Binding a glutamate-lined helix on a bacterial S24/S26 family peptidase

What can a binder do with a helix that shows it one glutamate after another? That is the problem posed by this S24/S26 family peptidase from an Acidobacteriota bacterium, and the binder facing it is a nanobody. Structures and effects on binding alike are computed, by scoring the interfaces that a structure prediction model builds; none is measured. Residues are numbered in sequence along each chain.

Target sequence: MNEIENIDGISLSAPVIMELIEAVHEKGASFRFQAKGYSMTPAIRDGDVITVSPLKDIMPCRGDVLAFRHPERPQMLVHRVLHTMARKYFIKGDNCPEADGWIPAENILGLISKVERQGRARFWPNRSAPSSWVNFYLLLYPLWPPIRRVLVRVWRRIKRIIMPGQLP

Starting nanobody, the first parent sequence: EVQLVESGGGLVQPGGSLRLSCVGSGRGFGLYSHGWYRQAPGQEPEFLARIFKLGIIVYADSVKGRFTISRDLAKSTVYLQMDYLKPEDTAVYYCNAYRRFAGQEAWGQGTQVTVSS

The two are predicted to dock like this:
């Protein structure tokens, strides 16, 4: 979540949305809102409608996707648990170069229980990805920033050839 | 930290009204959400209402329409207006202050409300 979320056509700040989630969860209901940004691509894409469910007695585990408050800023994020310890979770966006670090349990707002795209529910894995997928992802992840930089340079060169009058 | 003291409980006839007050002392009253709970003897505690830091209000279905939560930040006080009281509303009523991202929570010692003829 890199931007102010839009609910019912009204832009709301992250603190307001976090209070709405807490209020809805106090009544035992789940909160739906439209995701913005690319930090969880491809699992959650910009414009997907995600459902944030209360944790109740559920302990988050590896592979779960959580809504949480950033430890240092009044910002809400929706990212994946990579490791758990008592009362804290190591969390990272699937499409982010760096992890968010260890997030205290009190910062967790809820569990992502459903993802909808263009009005249709997407497959959403029960609770967690297999540990082998998380390990494989962790092994390959450090390579993404260098690969991305190469792809961006290649695109700029291709753009110069295809559209020569539009050089930066 | 905040410390909480409830008041305004007492004996009331069915159909009557009471207004509970919860006065907070200490730093940062306005940084907390404030809630009311009740517990009858032999029962589990029951959530009634909460007013959040930014003003969002939530009621339990059992009291919606009869109870009204409000606050006065200048007086560091949260209120519970209870109307159309019934004998089943008889309980000890507790005020709660909660600041989720700081991990801070405070409870009052409770005030007795008794509804009987």
């Amino acid at each position: 979540m890199n931007e102010i979320e839009n609910i019912d056509g009204i832009s709301l700040s992250a603190p307001v949305i976090m209070e709405l989630i807490e209020a809805v969860h106090e009544k035992g209901a789940s909160f739906r809102f439209q995701a913005k940004g690319y930090s969880m691509t491809p699992a959650i894409r910009d414009g997907d409608v995600i459902t944030v469910s209360p944790l109740k007695d559920i302990m988050p585990c590896r592979g779960d996707v959580l809504a949480f408050r950033h430890p240092e800023r009044p910002q809400m994020l929706v990212h994946r648990v990579l490791h758990t310890m008592a009362r804290k979770y190591f969390i990272k966006g699937d499409n982010c170069p760096e992890a968010d670090g260890w997030i205290p349990a009190e910062n967790i707002l809820g569990l992502i229980s459903k993802v909808e795209r263009q009005g249709r529910a997407r497959f959403w894995p029960n609770r967690s990805a297999p540990s082998s997928w998380v390990n494989f992802y962790l092994l390959l992840y450090p390579l993404w920033p260098p690969i991305r930089r190469v792809l961006v340079r290649v695109w700029r060169r291709i753009k110069r050839i295809i559209m020569p009058g539009q050089l930066p | 930290e905040v410390q909480l003291v409830e008041s305004g409980g007492g004996l009331v006839q069915p159909g009557g009204s009471l207004r509970l007050s919860c006065v907070g002392s200490g730093r940062g009253f306005g940084l907390y959400s404030h809630g009311w709970y009740r517990q009858a003897p032999g029962q589990e505690p029951e959530f009634l209402a909460r007013i959040f830091k930014l003003g969002i209000i939530v009621y339990a279905d059992s009291v919606k329409g009869r109870f009204t939560i409000s606050r006065d930040l200048a007086k560091s006080t949260v209120y519970l207006q209870m109307d159309y009281l019934k004998p089943e509303d008889t309980a000890v009523y507790y005020c709660n202050a909660y600041r989720r991202f700081a991990g801070q929570e405070a409870w009052g010692q409770g005030t007795q409300v008794t509804v009987s003829s």

Where does the parent sequence touch the target? Target Glu22 sits mid-helix, with Glu19 and Glu26 a turn to either side. Binder Arg100, in CDR3, forms a salt bridge with Glu22 and reaches the backbone of Glu106 and Ile108, while its neighbor Phe101 packs against Arg69, Asn107 and Leu109. From CDR2, Phe52, Lys53, Leu54, Ile56 and Val58 lie along the helix, helped by framework residue Phe47 at Glu26. Framework Lys64 sits near target Lys27, a pairing of like charges.

What happens if a hydroxyl is added to the CDR2 ring, by the substitution Phe52 to Tyr? Phe52 packs against Glu19, Glu22 and Ala23. The change is predicted to be harmless, with affinity about the same, so the parent sequence stays. Tyr52 keeps all three contacts and adds a side-chain hydrogen bond to the backbone of Glu22. Probably the retained aromatic ring matters more here than the added polar group.

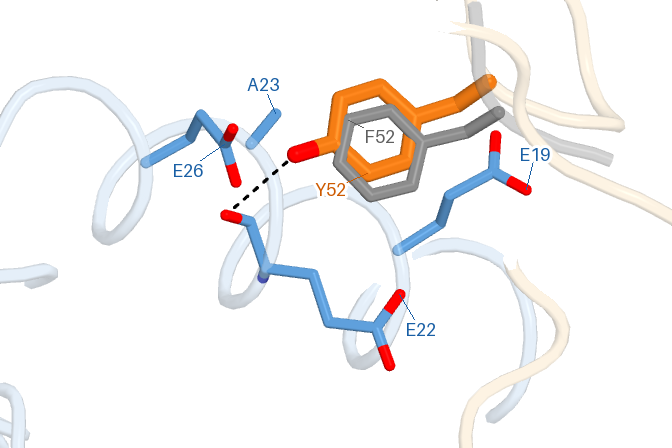
Close-up of Phe52 to Tyr near target Glu19, Glu22, Ala23 and Glu26, with the old side chain in gray, the new one in orange and the target's residues in blue. These views use one predicted model apiece and draw its polar contacts as dashes; the text follows the consensus of the predictions, so the two can differ.

Does the same Tyr52 fare differently when Lys53 to Glu is made with it? Lys53 is next door in CDR2, and its backbone hydrogen-bonds to Glu19. This double variant is less likely to bind, by the model, and is not carried forward. Neither new residue is placed with confidence. Since Tyr52 alone is neutral, the negative charge brought close to Glu19 is the likelier problem, perhaps through repulsion.

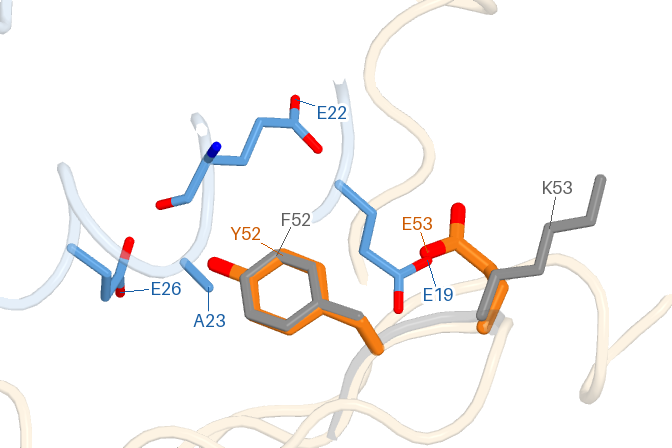
Close-up of Phe52 to Tyr with Lys53 to Glu, near target Glu19, Glu22, Ala23 and Glu26.

Can a smaller greasy side chain stand in for the CDR3 ring, as in Phe101 to Leu? Phe101 packs against Arg69, Asn107 and Leu109. The substitution is computed to be unfavorable, and the parent sequence is kept. The model gives no reliable placement for Leu101. One plausible reason is that leucine, lacking the flat aromatic ring, covers this mixed surface less well.

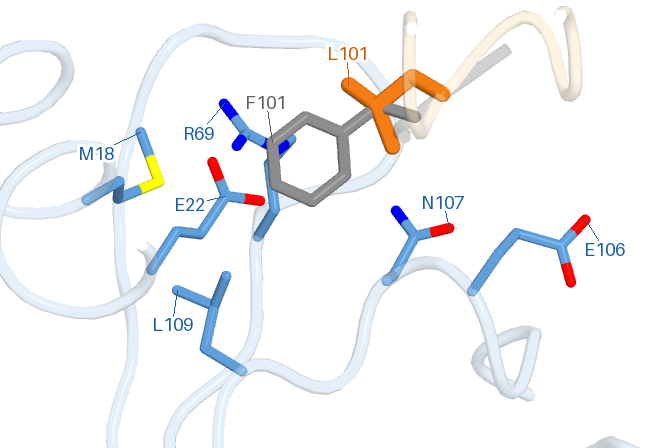
Close-up of Phe101 to Leu, with target Met18, Glu22, Arg69, Glu106, Asn107 and Leu109.

What if position 101 keeps a ring but becomes Tyr, while Gly55 to Asn is made in CDR2? Gly55 only grazes Glu19; Phe101 has the packing just described. Together, the two substitutions are expected to reduce affinity, so the parent sequence stands. Neither new side chain is confidently positioned. The added polarity at 101 or the added bulk at 55 could be responsible, and this variant cannot separate them.

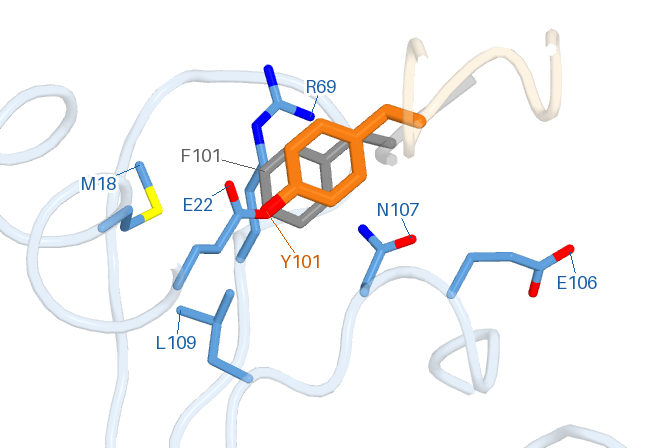
Close-up of the Phe101 to Tyr substitution, with target Met18, Glu22, Arg69, Glu106, Asn107 and Leu109.

Tyr98, also in CDR3, has no steady contact with the target; what does Tyr98 to Arg do? It is expected to enhance affinity, and this variant becomes the new parent sequence. Arg98 forms salt bridges with Glu22 and Glu26. Arg100 now packs on Glu22 instead of pairing with it, and Phe101 gains contact with Met18. The likely reason is simple: a positive charge is placed among negative ones.

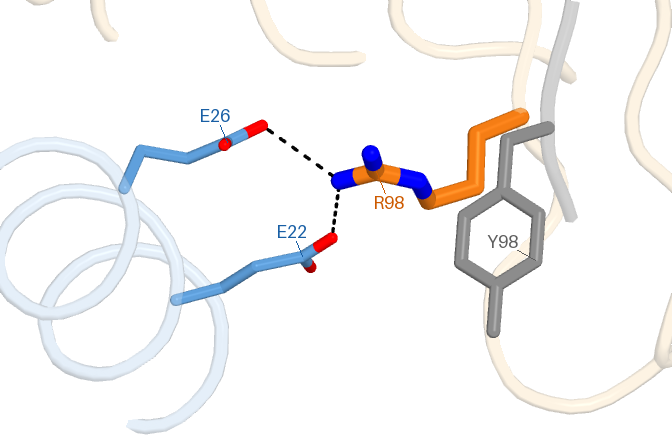
Close-up of Tyr98 to Arg, with target Glu22 and Glu26.

Can a residue that touches nothing matter? Gln104 to Leu, further along CDR3, tests a side chain with no steady target contact. The modelled interaction gets stronger, and the variant becomes the parent sequence. Leu104 makes no steady contact either, though the salt bridge between Arg100 and Glu22 returns. Any benefit must be indirect, and the contacts don't show how it arises.

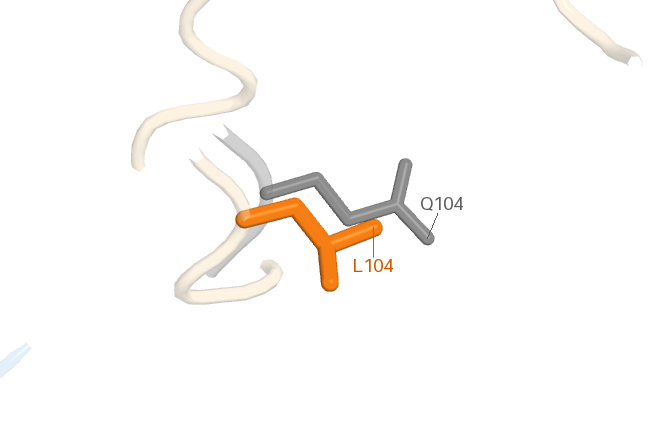
Close-up of Gln104 to Leu, where no target residue is close enough to be drawn.

Does Phe101 to Leu look any different in this new setting, where Phe101 packs on Met18 as well as Arg69, Asn107 and Leu109? It is predicted to be very harmful, and the parent sequence stays as it was. Leu101 is placed this time, but it holds on to Arg69 and Asn107 only, losing Met18 and Leu109. The smaller side chain probably cannot span the whole patch.

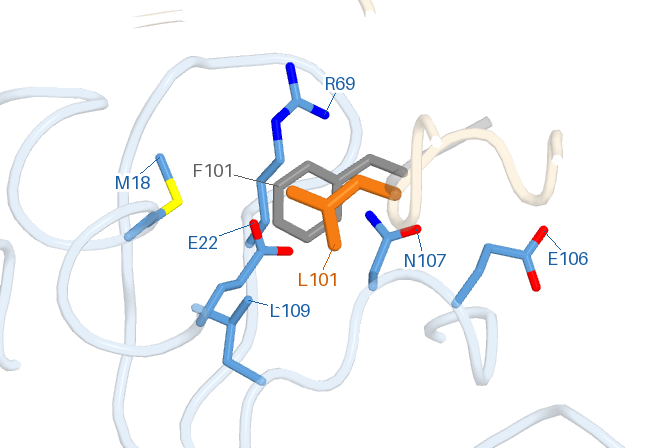
Close-up of Phe101 to Leu in the newer parent sequence, with target Met18, Glu22, Arg69, Glu106, Asn107 and Leu109.

What follows from exchanging one positive charge for another, Arg100 to Lys, alongside Leu31 to Asp in CDR1? Arg100 forms its salt bridge with Glu22 and a side-chain hydrogen bond to the backbone of Ile108; Leu31 has no steady target contact. The pair is computed to be favorable and becomes the parent sequence. Lys100 packs on Glu22 and Leu109 and hydrogen-bonds to the backbone of Glu106 and Ile108, while Asp31 still touches nothing steadily. Lysine's charge still suits the acidic surroundings, but which substitution brings the gain is unknown.

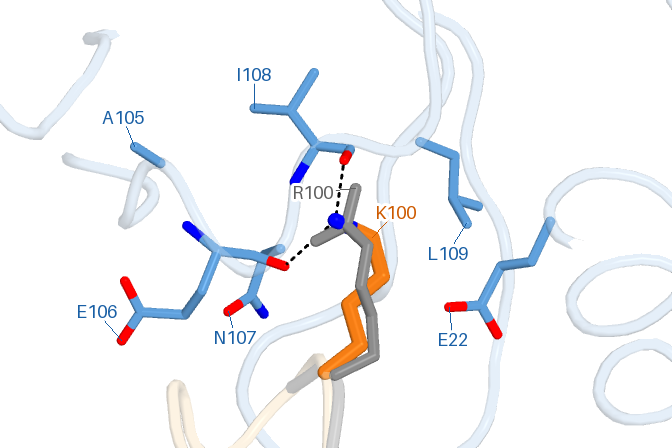
Close-up of the Arg100 to Lys substitution, with target Glu22, Ala105, Glu106, Asn107, Ile108 and Leu109.

Could an aromatic residue replace a charged one at the start of CDR2, by Arg50 to Tyr? In the parent sequence, Arg50 forms a salt bridge with Glu26. The variant is much less likely to bind, by the model, and is set aside. Tyr50 has no dependable placement. Tyrosine carries no positive charge to answer Glu26, which probably explains much of the loss.

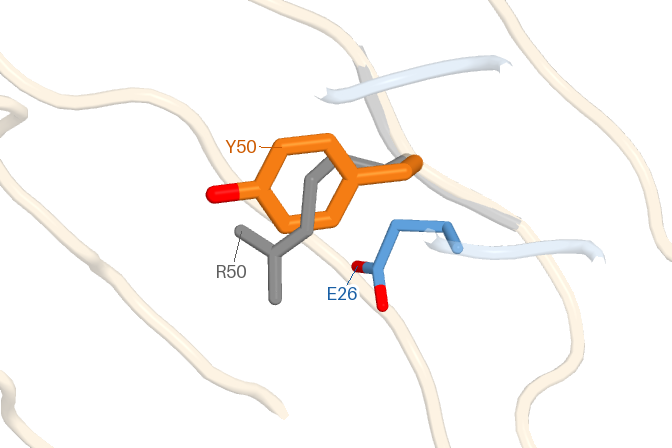
Close-up of Arg50 to Tyr, the variant laid onto the parent's pose, with target Glu26.

If the helix is acidic, would it welcome a lysine at position 52? The variant joins Phe52 to Lys with Lys53 to Tyr, changing the residue that packs on Glu19, Glu22 and Ala23 and the one whose backbone bonds to Glu19. Affinity is expected to fall sharply, and the parent sequence remains. Neither new residue is modelled with confidence. Losing the ring at 52 may outweigh any attraction of charge, though the paired change at 53 leaves this open.

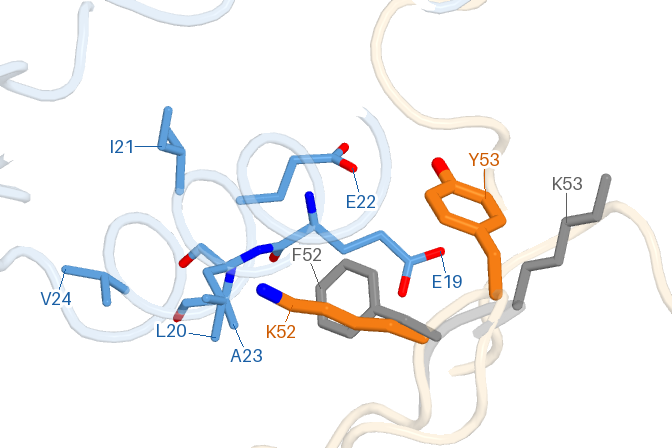
Close-up of Phe52 to Lys with Lys53 to Tyr, the variant laid onto the parent's pose, with target Glu19, Leu20, Ile21, Glu22, Ala23 and Val24.

What if Lys100 goes back to Arg while Lys53 becomes Glu? Lys100 packs on Glu22 and Leu109 and bonds to the backbone of Glu106 and Ile108; Lys53 has its backbone bond to Glu19. The modelled interaction gets far weaker, so neither substitution is kept. Arg100 regains its salt bridge with Glu22, but Glu53 now sits close to Glu19, like charge against like. That repulsion is a reasonable suspect, though this pair alone cannot prove it.

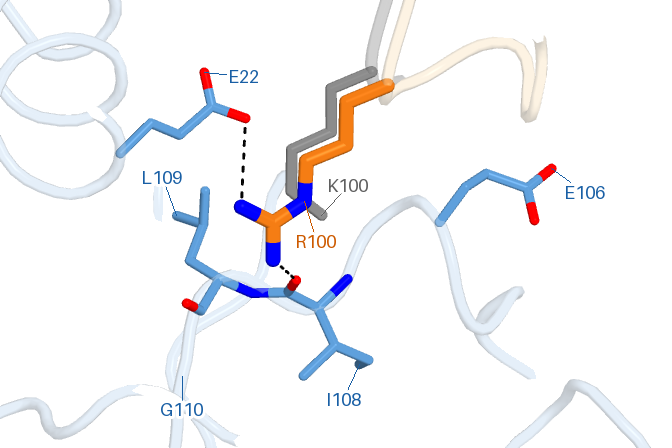
Close-up of the Lys100 to Arg substitution, with target Glu22, Glu106, Ile108, Leu109 and Gly110.

And Lys53 to Glu by itself, with the same backbone bond to Glu19 at stake? It is predicted to be severely harmful, and the parent sequence is unchanged. Glu53 again lies near Glu19, and Lys100 stops packing on Leu109. With no partner substitution to blame, repulsion between the two glutamates is the likeliest cause.

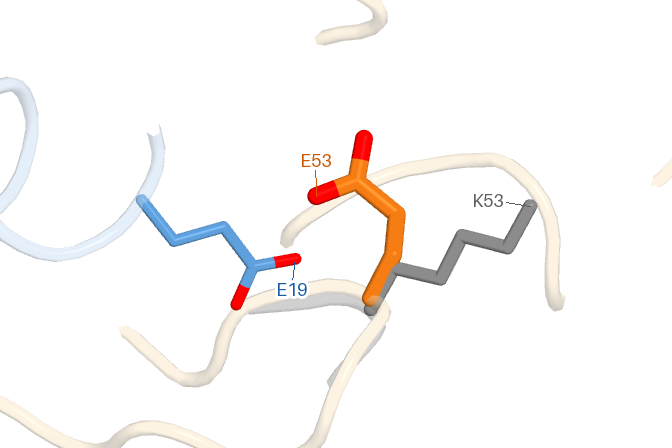
Close-up of Lys53 to Glu, with target Glu19.

Is there room for a slightly larger greasy residue, Val58 to Leu, at the end of CDR2? Val58 packs on Ala23 and Lys27. The substitution is expected to reduce affinity, and it is not adopted. Yet Leu58 touches Ala23, Glu26 and Lys27, and the backbone of neighboring Tyr59 gains a hydrogen bond to Lys27. The contacts, if anything richer, don't explain the result.

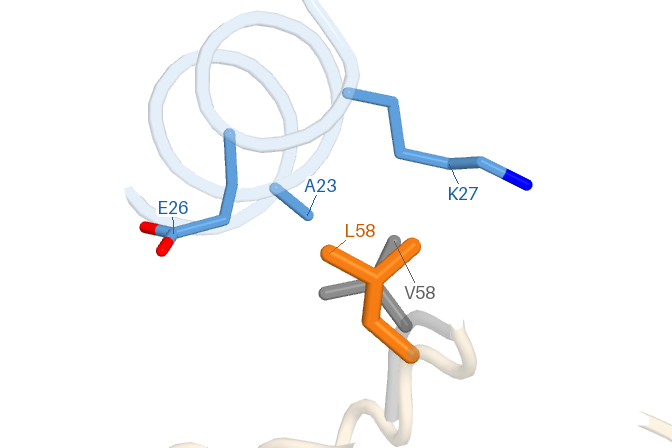
Close-up of Val58 to Leu, with target Ala23, Glu26 and Lys27.

Can the ring move one place along CDR3, through Lys100 to Phe and Phe101 to Pro together? Lys100 has its packing and backbone bonds, and Phe101 covers Met18, Arg69, Asn107 and Leu109. The swap is computed to be strongly unfavorable, and the parent sequence holds. Phe100 does pack on Arg69, Glu106 and Asn107, but Pro101 only brushes Glu106 and Asn107. Elsewhere, the backbone of Tyr59 bonds to Lys27, and Lys64 sits near that same lysine. Losing the charge at 100 and the ring at 101 may both hurt; their shares can't be told apart.

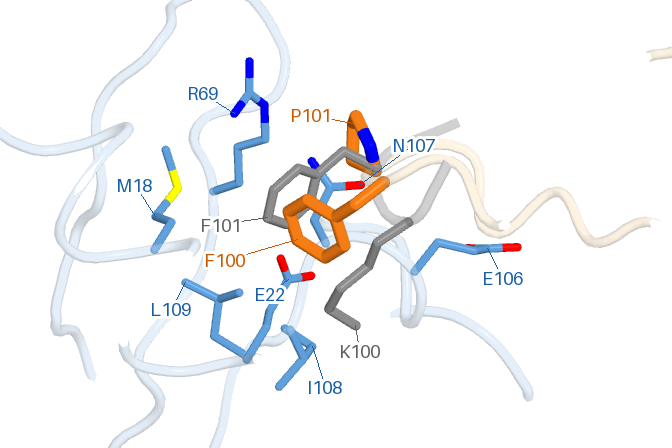
Close-up of Lys100 to Phe with Phe101 to Pro, with target Met18, Glu22, Arg69, Glu106, Asn107, Ile108 and Leu109.

Would a smaller, more polar ring do at 101, as in Phe101 to His? Phe101 still has its four packing partners, Met18, Arg69, Asn107 and Leu109. This variant is far less likely to bind, by the model, and is dropped. His101 keeps only Arg69, and Lys100 loses its contact with Glu22 and its bonds to the backbone of Glu106 and Ile108. Histidine is probably too small and polar to fill phenylalanine's place.

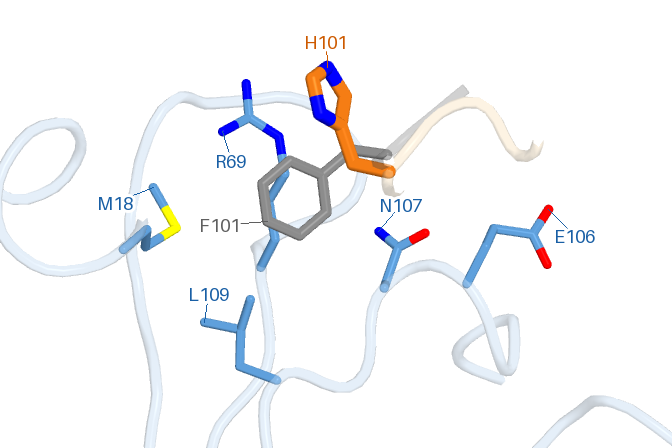
Close-up of Phe101 to His, with target Met18, Arg69, Glu106, Asn107 and Leu109.

Back in CDR2, is a greasy side chain without a ring enough, by Phe52 to Leu? Phe52 packs on Glu19, Glu22 and Ala23. The substitution is predicted to be very harmful, and the parent sequence stays. The whole pose shifts: Leu52 packs on Glu19 and Leu20, Phe47 moves onto Lys27, the backbone bonds from Lys53 and Leu54 to Glu19 vanish, and Leu54 leaves Pro15. Leucine, without the broad ring, probably doesn't anchor the loop in its former place.

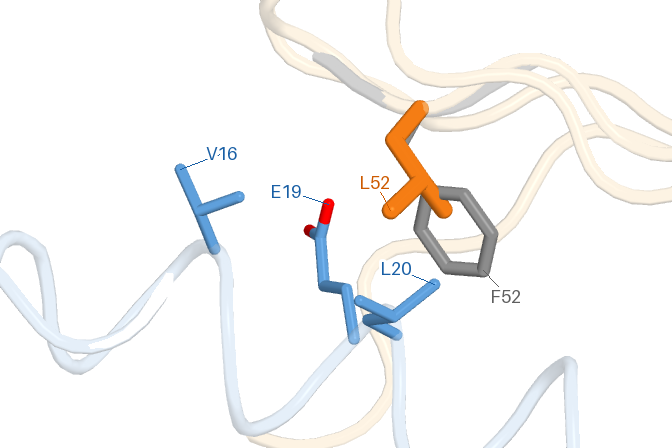
Close-up of Phe52 to Leu, the old binder laid onto the new pose, with target Val16, Glu19 and Leu20.

What does Arg98 to Pro do, now that Arg98 forms a salt bridge with Glu26? Affinity is expected to drop by a large margin, and the parent sequence is retained. Pro98 has no trustworthy position in the model. Proline has no charge to offer Glu26, and that is the simplest likely reason.

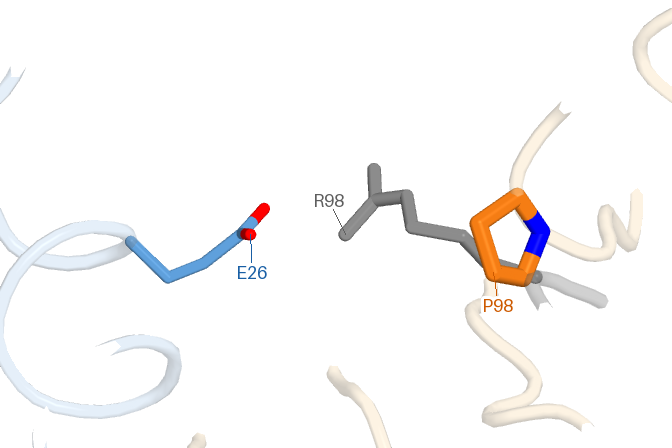
Close-up of Arg98 to Pro, with target Glu26.

Would histidine serve at position 52, through Phe52 to His, where the phenylalanine packs on Glu19, Glu22 and Ala23? The modelled interaction gets much weaker, and the substitution is rejected. The model does not settle on a placement for His52. Its ring is smaller and more polar than phenylalanine's, which probably makes it a poorer cover for this stretch of helix.

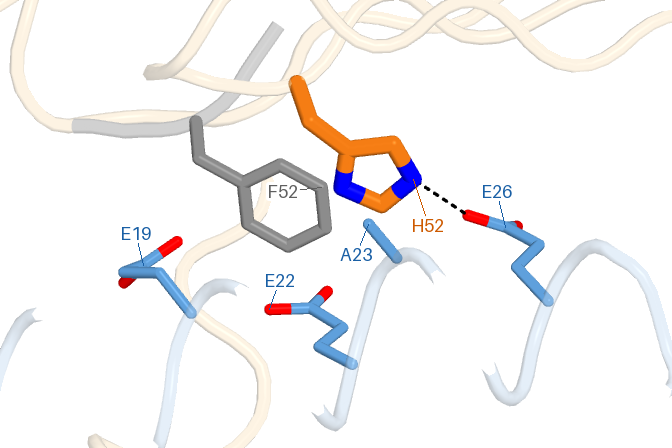
Close-up of Phe52 to His, with target Glu19, Glu22, Ala23 and Glu26.

Which design stands at the end? It is the parent sequence that carries Tyr98 to Arg, Gln104 to Leu, Leu31 to Asp and Arg100 to Lys, and it is predicted to bind far better than the starting nanobody.

Final nanobody: EVQLVESGGGLVQPGGSLRLSCVGSGRGFGDYSHGWYRQAPGQEPEFLARIFKLGIIVYADSVKGRFTISRDLAKSTVYLQMDYLKPEDTAVYYCNARRKFAGLEAWGQGTQVTVSS

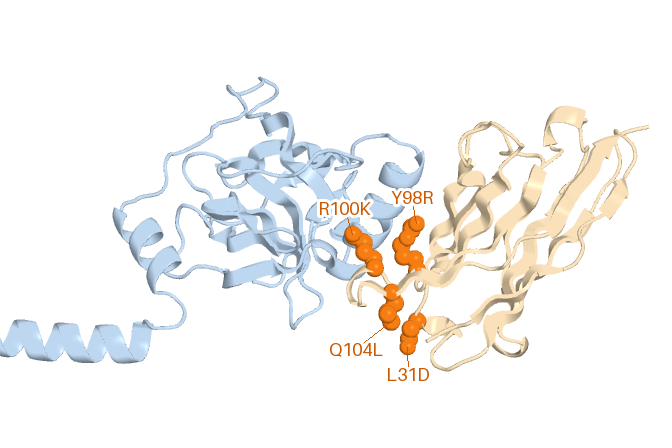
The whole final complex, with the target in pale blue, the binder in pale orange and the side chains that differ from the start as orange spheres.

So what does this target want from a binder? The predictions favor positive charge facing the glutamates: Arg50 and Arg98 both pair with Glu26, and replacing either with an uncharged residue is costly. At 100, lysine or arginine can sit by Glu22, but whether lysine is the better of the two is unresolved, because each exchange comes with another substitution.

Where does the helix want a ring instead? At position 52, phenylalanine and tyrosine score alike, while leucine and histidine fall far behind. At 101, phenylalanine is favored across Met18, Arg69, Asn107 and Leu109; leucine and histidine lose ground there, and tyrosine is tested only alongside another change. Valine is preferred to leucine at 58, for reasons the contacts don't reveal.

And what should be avoided? Chiefly a negative charge at position 53, beside Glu19: glutamate there does badly alone and in both pairings. The backbone bonds that Lys53 and Leu54 make to Glu19 also look worth preserving. Finally, the gain from Gln104 to Leu is a reminder that a residue with no contact of its own can still shift the prediction.